Client: The target is a DUF59 domain-containing protein from Chloroflexota.

Target sequence: MVTTKEEELMESLRVVIDPEIGLNVVELGLIRAIKVNEENDTANLTMILTTPFCPYGPQLIEQVRMVGNKVMSGGVTVEIGAELWDPSMMEEGAGGDWGLF

Starting nanobody, numbered sequentially: QVQLQESGGGLVQAGGSLRLSCAASRSLSDFNFLNWYRQPPGMQRELVATIFINGATKYADSVKGRFTISRDRARNTVYLQMNSLKPEDTGVYYCNAKLYDRETGRKYDYWGQGTQVTVSS

Here is the predicted structure of the unmutated complex.
Amino acid sequence: MVTTKEEELMESLRVVIDPEIGLNVVELGLIRAIKVNEENDTANLTMILTTPFCPYGPQLIEQVRMVGNKVMSGGVTVEIGAELWDPSMMEEGAGGDWGLF
Amino acid sequence: QVQLQESGGGLVQAGGSLRLSCAASRSLSDFNFLNWYRQPPGMQRELVATIFINGATKYADSVKGRFTISRDRARNTVYLQMNSLKPEDTGVYYCNAKLYDRETGRKYDYWGQGTQVTVSS
């Protein structure tokens, strides 16, 4: 089936590693929403951090934006969501084995 | 170099409890997350519980509500409290520490030697 821009963007973000946990931002469930504008090929991403006021937050946000800009020709904006991170947000099977066991 | 040493295993009757300990040779704050795994007889090693550096915890469905992972940062020790034990909980339990080196991007795994837990009916 045809892969949506949202799906392509989500998969591309798996290269971005949360430096505190050592797992990628997608498997951690840190990407909470993607709103694509097909008209100008842009997206707005809502992300959260594993801890409030994480000192690595600005760098992580910039890495997400840079990867997103490679997928969306019009660029992406990244905003911080209000949700408190919880391990239940992680993908099935994530966490224990670096994604490869 | 990191050394992990498990203790607290043994033989216990079904319905009983055990507490496993894992002493680390360096600060627990150096690790991104710490795990307990187990290997049942004749089966592959499986993840049981995780504690992340921020204190959040995660459990395998088979042990949820019965097992609790915790840590004592002052003693550099991770614990697994195992309650309501069943014969299927029998196996060798391993402590595991995971370190992500932010500068190099390398991932390191450190394993203890394992401690035997046997649950009899």
């Amino acid at each position: 089936m045809v892969t949506t821009k949202e799906e392509e963007l989500m998969e591309s973000l798996r290269v971005v590693i949360d430096p505190e946990i050592g797992l990628n931002v997608v498997e951690l469930g840190l990407i909470r929403a993607i709103k694509v504008n097909e008209e100008n090929d842009t997206a707005n991403l809502t992300m959260i951090l594993t801890t409030p006021f994480c000192p690595y937050g600005p760098q992580l946000i910039e890495q997400v934006r840079m990867v997103g800009n490679k997928v969306m020709s019009g660029g992406v904006t990244v905003e911080i969501g209000a949700e408190l991170w919880d391990p239940s947000m992680m993908e099935e099977g994530a966490g224990g084995d670096w994604g490869l066991f | 170099q990191v050394q992990l040493q498990e203790s607290g295993g043994g033989l216990v009757q079904a319905g009983g409890s055990l507490r496993l300990s894992c002493a680390a040779s360096r600060s627990l704050s150096d690790f991104n997350f710490l795990n307990w795994y187990r290997q049942p007889p004749g089966m592959q090693r499986e993840l049981v519980a995780t504690i992340f550096i921020n204190g959040a915890t995660k459990y395998a469905d088979s042990v949820k509500g019965r097992f609790t992972i915790s840590r004592d940062r002052a003693r550099n020790t991770v614990y697994l409290q195992m309650n309501s034990l069943k014969p299927e909980d029998t196996g060798v339990y391993y402590c595991n520490a995971k370190l992500y080196d932010r500068e190099t991007g390398r991932k390191y795994d450190y394993w203890g030697q394992g401690t035997q837990v046997t649950v009899s009916s």

Consultant: Every structure here is a computed model of the two proteins together, so the binding outcomes are predictions rather than measurements.

Client: The first step puts alanine in place of the binder's Lys107, a CDR3 residue that lies against the target's Trp98. What happens?

Consultant: Computed binding goes down. Alanine still reaches Trp98, but a methyl group probably covers less of the ring than lysine's long chain. The starting design remains the running best.

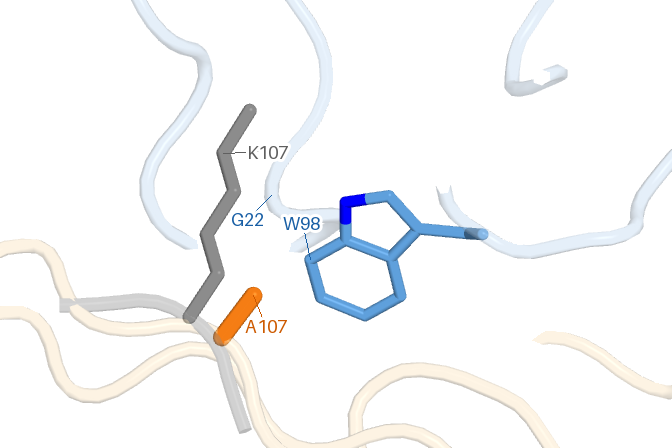
Alanine in place of Lys107 near the target's Gly22 and Trp98, with the old side chain gray, the new one orange and target residues blue. Throughout, dashed lines are the polar contacts of just the one model drawn; the text follows the consensus of the predictions, so the two can differ.

Client: What about glutamine in place of Asn35 in CDR1, which only grazes the target's Gly96?

Consultant: It is predicted to be harmless, ranking about the same. Glutamine grazes the target's Gly95 instead, so one marginal contact replaces another. Asn35 stays.

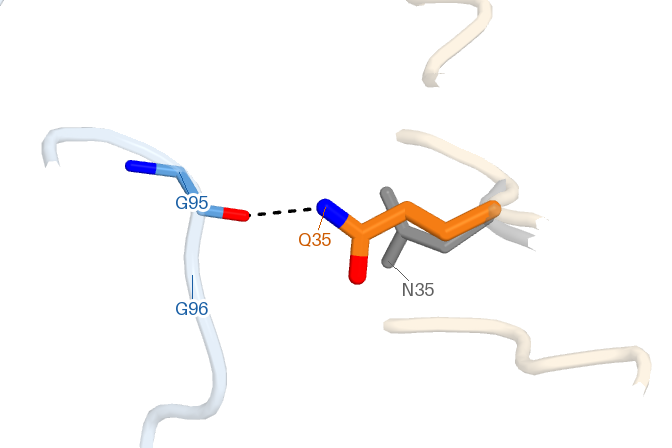
Glutamine in place of Asn35, with the target's Gly95 and Gly96.

Client: And arginine in place of Lys107, against the target's Trp98?

Consultant: That ranks better and becomes the running best. Arginine keeps the ring contact and adds hydrogen bonds to the target's backbone at Gly22 and Trp98. Its guanidinium group offers several donors, which probably lets it tie two target loops together.

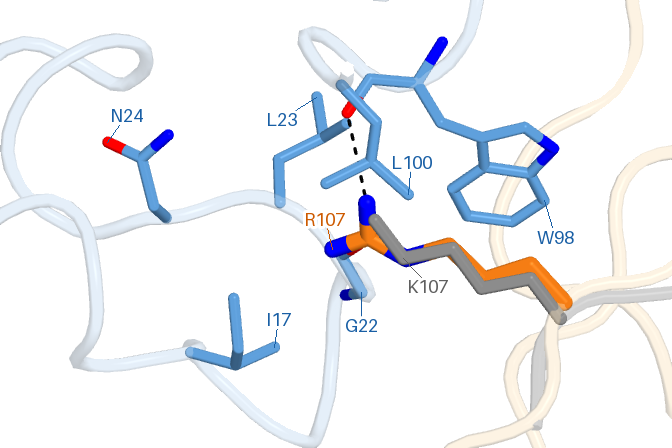
Arginine in place of Lys107, with the target's Gly22, Leu23 and Trp98.

Client: Next come tryptophan in place of Asn32 in CDR1 and serine in place of Glu103 in CDR3. Asn32 hydrogen-bonds to the backbone of the target's Glu20 and touches Ile21, while Glu103 has no lasting contact.

Consultant: Computed binding goes down sharply, and no reliable bound arrangement emerges. Tryptophan may be too bulky so close to the target's loop, though the two substitutions cannot be separated. Neither is kept.

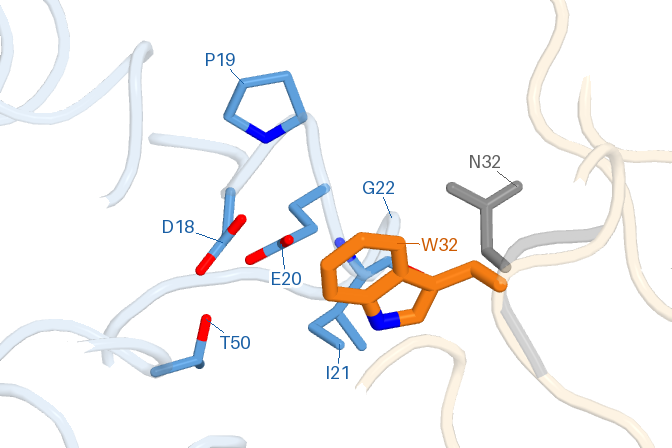
Tryptophan in place of Asn32, laid onto the earlier design's pose beside the target's Glu20 and Ile21.

Client: Suppose we have leucine in place of both Phe33 and Tyr100, and phenylalanine in place of Arg107. All three touch the target's Trp98. Phe33 also meets Leu23 and Gly95, Tyr100 meets Ile17, Pro19 and Gly22, and Arg107 makes its backbone bonds.

Consultant: The trio ranks far worse and is dropped. With no trustworthy model of the complex, I can only suspect that changing so much around Trp98, while removing arginine's donors, undoes the fit.

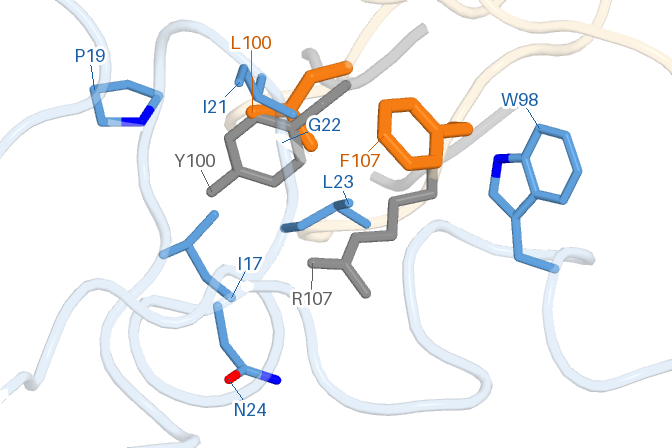
Phenylalanine in place of Arg107 and leucine in place of Tyr100, with the target's Ile17, Gly22 and Trp98.

Client: In CDR2, Asn54 hydrogen-bonds to the backbone of the target's Thr50 and touches Thr51. How does tyrosine in place of Asn54 fare?

Consultant: It is predicted to be harmful, so asparagine stays. Tyrosine touches Thr51 and hydrogen-bonds to the target's Glu20, but the Thr50 bond disappears and the binder's Ile53 loses Glu20. A short polar side chain seems to fit this spot more neatly.

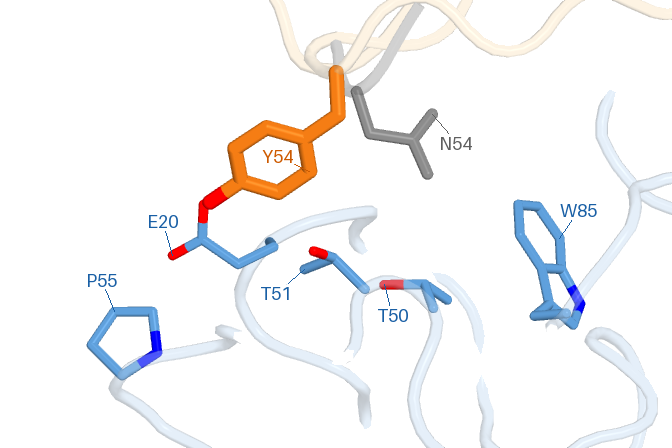
Tyrosine in place of Asn54, with the target's Glu20, Thr50 and Thr51.

Client: Now take tyrosine in place of Phe52 in CDR2, with glutamate in place of Asp109 in CDR3. Phe52 nestles among the target's Ile21, Trp85, Pro87 and Met90, and Asp109 hydrogen-bonds to Trp98.

Consultant: The pair ranks worse and is set aside. Tyrosine loses Trp85, and glutamate only brushes the target's Trp98 and Leu100, although the binder's Arg102 gains a backbone bond to Pro19. Either a hydroxyl in a greasy patch or an overlong acid could be responsible.

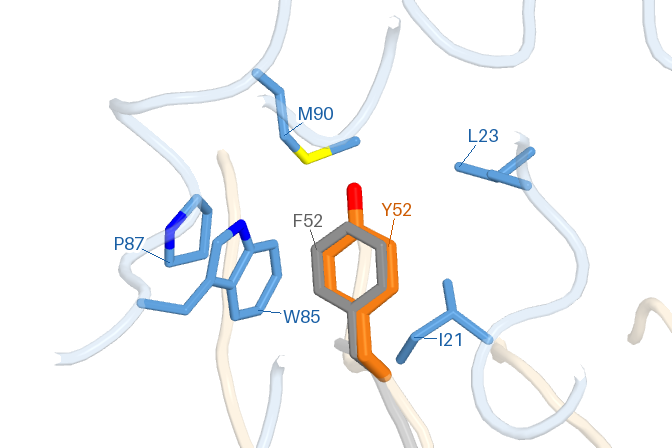
Tyrosine in place of Phe52, with the target's Ile21, Trp85, Pro87 and Met90.

Client: What of alanine in place of Asn32, isoleucine in place of Lys98 and phenylalanine in place of Tyr100? Asn32 bonds to the target's Glu20 backbone. Lys98, in CDR3, bonds to the Gly96 backbone and touches Trp98, and Tyr100 spans Ile17, Pro19, Gly22 and Trp98.

Consultant: Computed binding goes down steeply, leaving no dependable pose. Each substitution removes a polar group, which may matter beside so much target backbone, but none can be singled out. The running best stands.

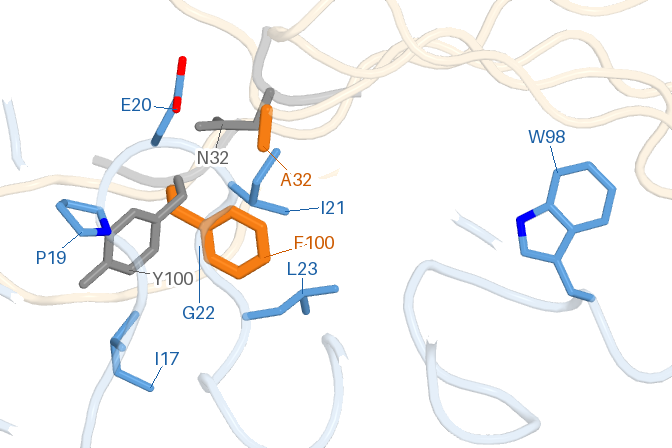
Phenylalanine in place of Tyr100 and alanine in place of Asn32, with the target's Pro19, Glu20, Gly22 and Trp98.

Client: Consider methionine in place of Phe33 and leucine in place of Glu103. Phe33, in CDR1, touches the target's Leu23, Gly95 and Trp98, and Glu103 touches nothing consistently.

Consultant: Computed binding goes up, and both enter the running best. Methionine keeps Leu23 and Trp98 and lets go of Gly95, while Leu103 also has no steady partner. A flexible chain may settle more easily here, but this step alone cannot assign the credit.

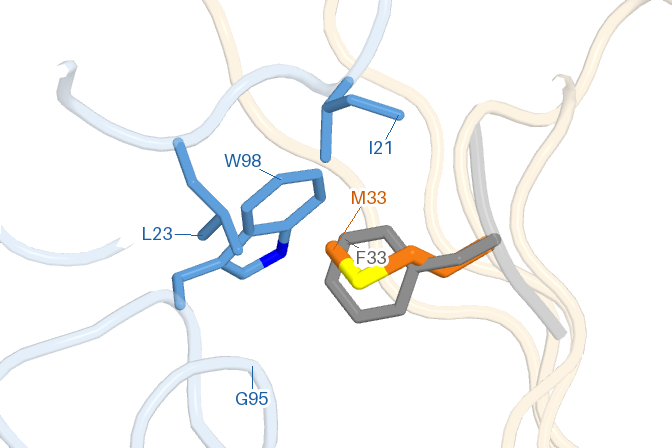
Methionine in place of Phe33, with the target's Leu23, Gly95 and Trp98.

Client: What if Leu103 stays, with phenylalanine back in place of Met33, which touches the target's Leu23 and Trp98?

Consultant: That ranks worse, even though the ring regains Gly95. This isolates methionine as the preferred residue, probably because it adapts to the space between the two target side chains. An extra contact need not mean a better fit, and Met33 is retained.

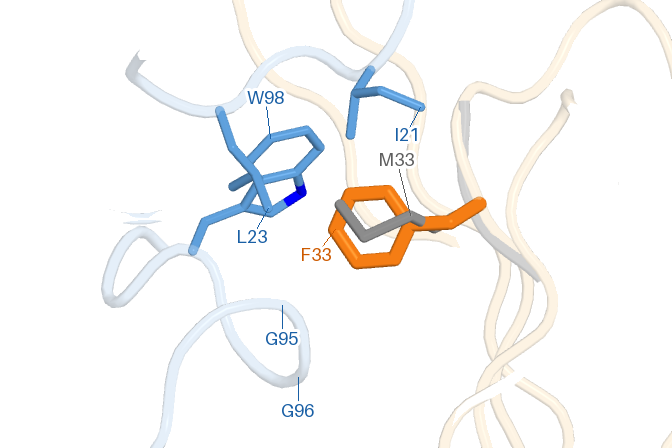
Phenylalanine in place of Met33, with the target's Leu23, Gly95 and Trp98.

Client: Next is methionine in place of Phe52, with serine in place of both Arg102 and Arg107. Phe52 fills the target's patch around Trp85. Arg102, in CDR3, touches Pro19 and hydrogen-bonds to the target's Tyr56, and Arg107 holds Gly22 and Trp98.

Consultant: Together they are predicted to be very harmful, and none is kept. Met52 reaches only Ile21 and Met90, Ser102 hardly meets Pro19, and Ser107 bonds to Trp98 but loses Gly22. The binder's Ala56 gains Trp85, yet Asn54, Lys58 and Asp109 lose their holds on Thr50, Pro87 and Trp98. Shrinking three side chains apparently loosens the whole interface.

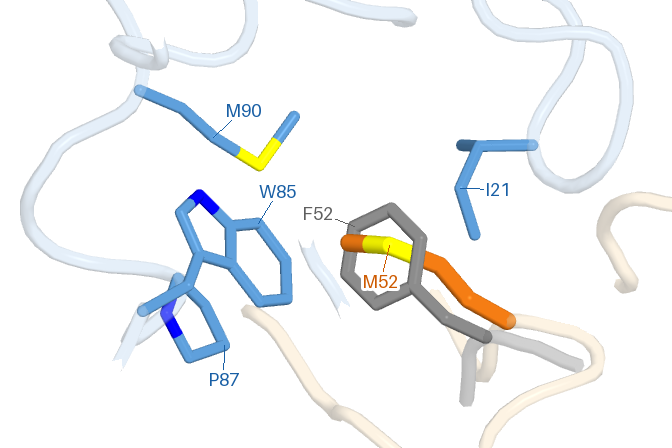
Methionine in place of Phe52, with the target's Ile21, Trp85, Pro87 and Met90.

Client: And arginine alone in place of Phe52, among the target's Ile21, Trp85, Pro87 and Met90?

Consultant: It ranks far worse, with no credible complex to inspect. Those neighbours are nonpolar, so a buried charge would probably give up its water and find no partner. Phe52 stays.

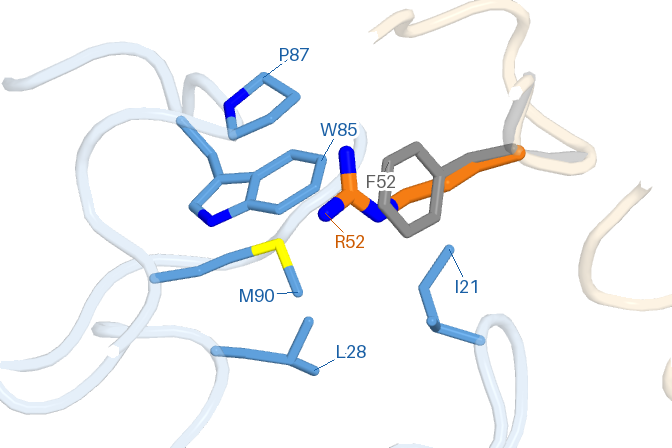
Arginine in place of Phe52, laid onto the earlier design's pose among the target's Ile21, Trp85, Pro87 and Met90.

Client: How about leucine in place of Arg107, which bonds to the target's Gly22 backbone and rests on Trp98?

Consultant: Computed binding goes down a long way, and the binder's placement becomes uncertain. Leucine cannot donate a side-chain hydrogen bond, and its branched shape may fit less well than even a small alanine. Arginine remains.

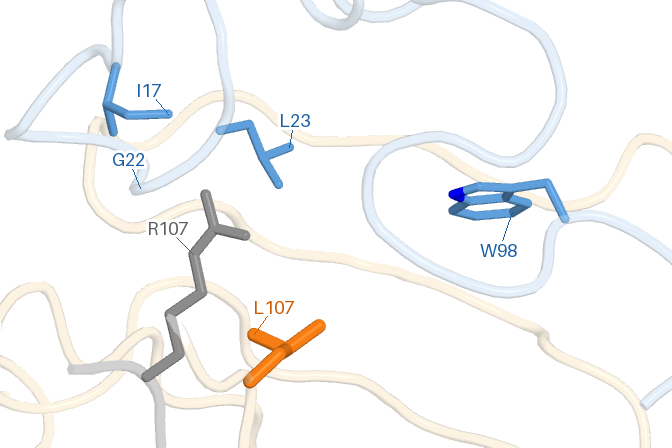
Leucine in place of Arg107, with the target's Gly22 and Trp98.

Client: Take phenylalanine in place of Ile53, a CDR2 residue touching the target's Glu20, with lysine in place of Arg107, beside Gly22 and Trp98.

Consultant: This ranks worse and is not adopted. Phe53 adds the target's Ile21 and Thr51, Met33 gains Ile21, and lysine keeps both of arginine's contacts, but the binder's Asp109 loses its bond to Trp98. The earlier preference for arginine may explain the result, leaving the effect of Phe53 unclear.

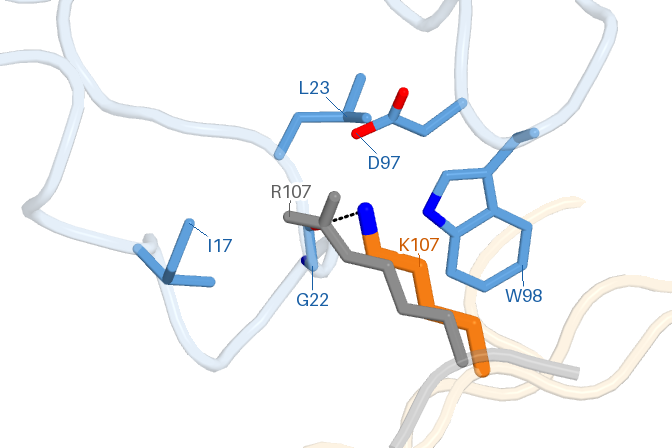
Lysine in place of Arg107, with the target's Gly22 and Trp98.

Client: What follows from arginine in place of both Asn54 and Tyr108? Asn54 bonds to the target's Thr50 backbone, and Tyr108, in CDR3, just skims Trp98.

Consultant: They are predicted to be strongly harmful, so both are discarded. Arg54 touches Thr51 and forms a salt bridge with the target's Glu20, and Arg108 bonds to Trp98 through its backbone. Those gains do not explain the drop. The Thr50 bond is gone, as it was with tyrosine, but either substitution could be at fault.

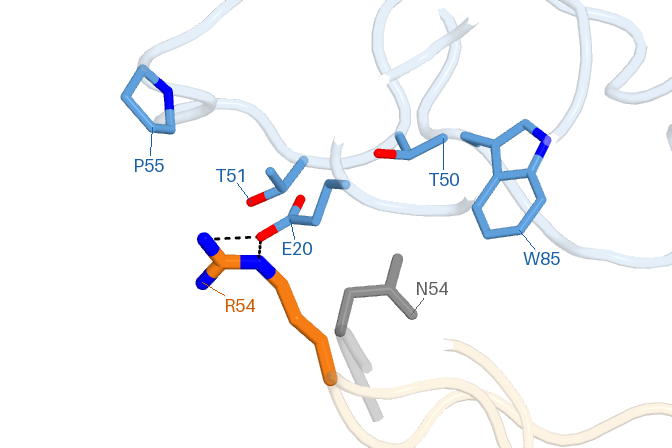
Arginine in place of Asn54, with the target's Glu20, Thr50 and Thr51.

Client: And serine in place of Phe52, in the target's patch of Ile21, Trp85, Pro87 and Met90?

Consultant: That ranks far worse and yields no convincing pose. Serine is small and polar, so it presumably leaves the patch unfilled. Phe52 carries on.

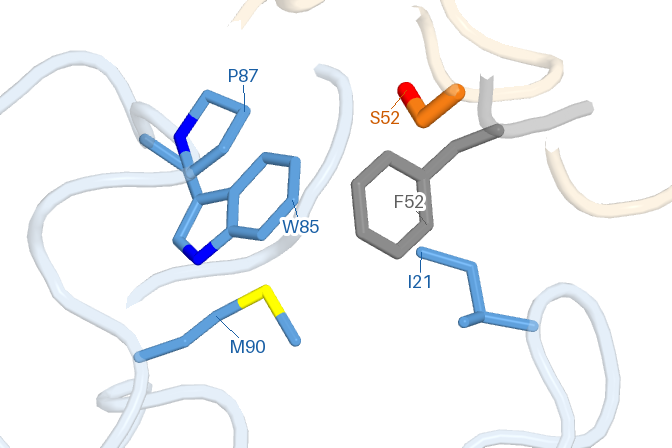
Serine in place of Phe52, with the target's Ile21, Trp85, Pro87 and Met90.

Client: The binder's Ala56, in CDR2, touches the target's Pro87. What does tyrosine in place of Ala56 do?

Consultant: Computed binding goes down, so alanine stays. The ring lies along the target's Trp85, Asp86 and Pro87 and bonds to the Trp85 backbone. However, Phe52 loses Trp85 and Asn54 loses its Thr50 bond, suggesting that the added bulk displaces more valuable neighbours.

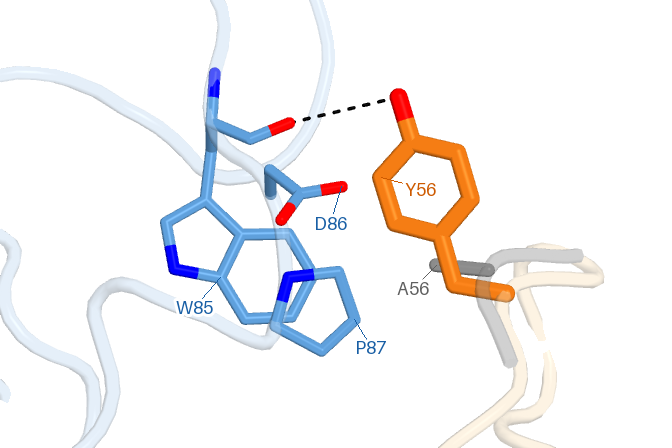
Tyrosine in place of Ala56, with the target's Trp85, Asp86 and Pro87.

Client: Now take glycine in place of Asn32, with arginine in place of both Lys98 and Tyr100. Asn32 holds the target's Glu20 and Ile21, Lys98 holds Gly96 and Trp98, and Tyr100 covers Ile17, Pro19, Gly22 and Trp98.

Consultant: The combination is predicted to be helpful and becomes the running best. Gly32 only brushes Glu20 and Ile21, and Arg98 keeps just the target's Trp98. Arg100 touches Ile17 and Gly22 and takes over the Gly22 backbone bond from Arg107. Meanwhile Met33 gains Ile21 and Asn54 gains Trp85. The binder may be settling more snugly, though no single substitution can claim the credit.

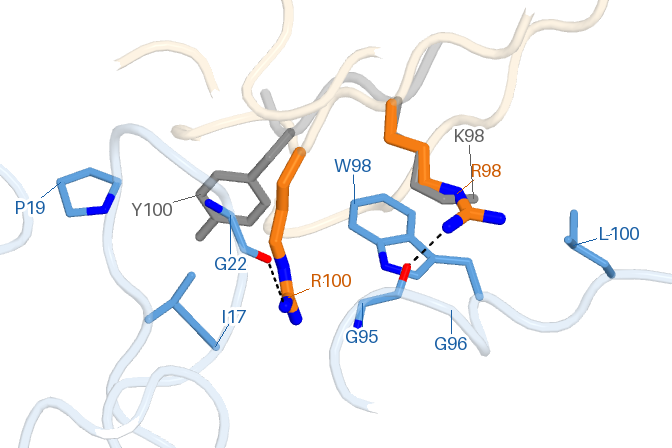
Arginine in place of Tyr100 and Lys98, with the target's Ile17, Gly22, Gly96 and Trp98.

Client: Which design is best overall?

Consultant: That last one, carrying Gly32, Met33, Arg98, Arg100, Leu103 and Arg107. It ranks far better than the start, and its interface is predicted with confidence.

Final sequence: QVQLQESGGGLVQAGGSLRLSCAASRSLSDFGMLNWYRQPPGMQRELVATIFINGATKYADSVKGRFTISRDRARNTVYLQMNSLKPEDTGVYYCNARLRDRLTGRRYDYWGQGTQVTVSS

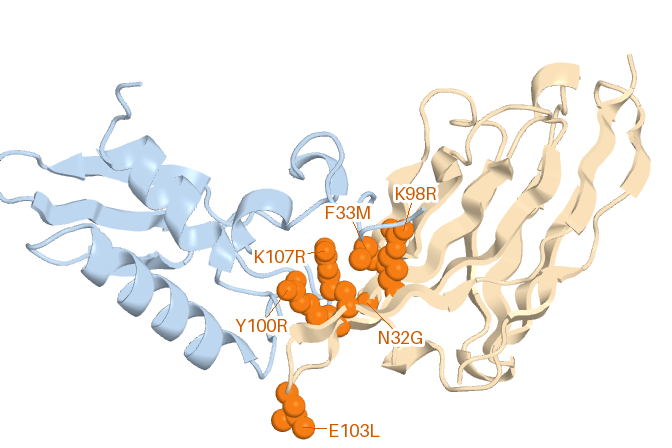
The whole final complex, with the target pale blue, the binder pale orange and side chains that differ from the start as orange spheres.

Client: So what does this target want from a binder?

Consultant: The predictions favor phenylalanine at binder position 52, filling the target's patch of Ile21, Trp85, Pro87 and Met90. Beside it, they favor a short polar Asn54 for the Thr50 backbone and a small Ala56 against Pro87.

Around the target's Trp98, they favor a flexible, nonpolar Met33 and an arginine at 107, which outranks lysine. In the final model, the binder's Arg98 also meets that ring, while Arg100 and Arg102 bond to the target's backbone at Gly22 and Pro19. Long hydrogen-bond donors seem to suit these loops, although those three arginines are never tested singly.

The predictions argue against arginine or serine at binder position 52, bulky side chains at 54 or 56, and alanine or leucine at 107. They also warn against gaining a new contact at the cost of those that neighbouring residues already make.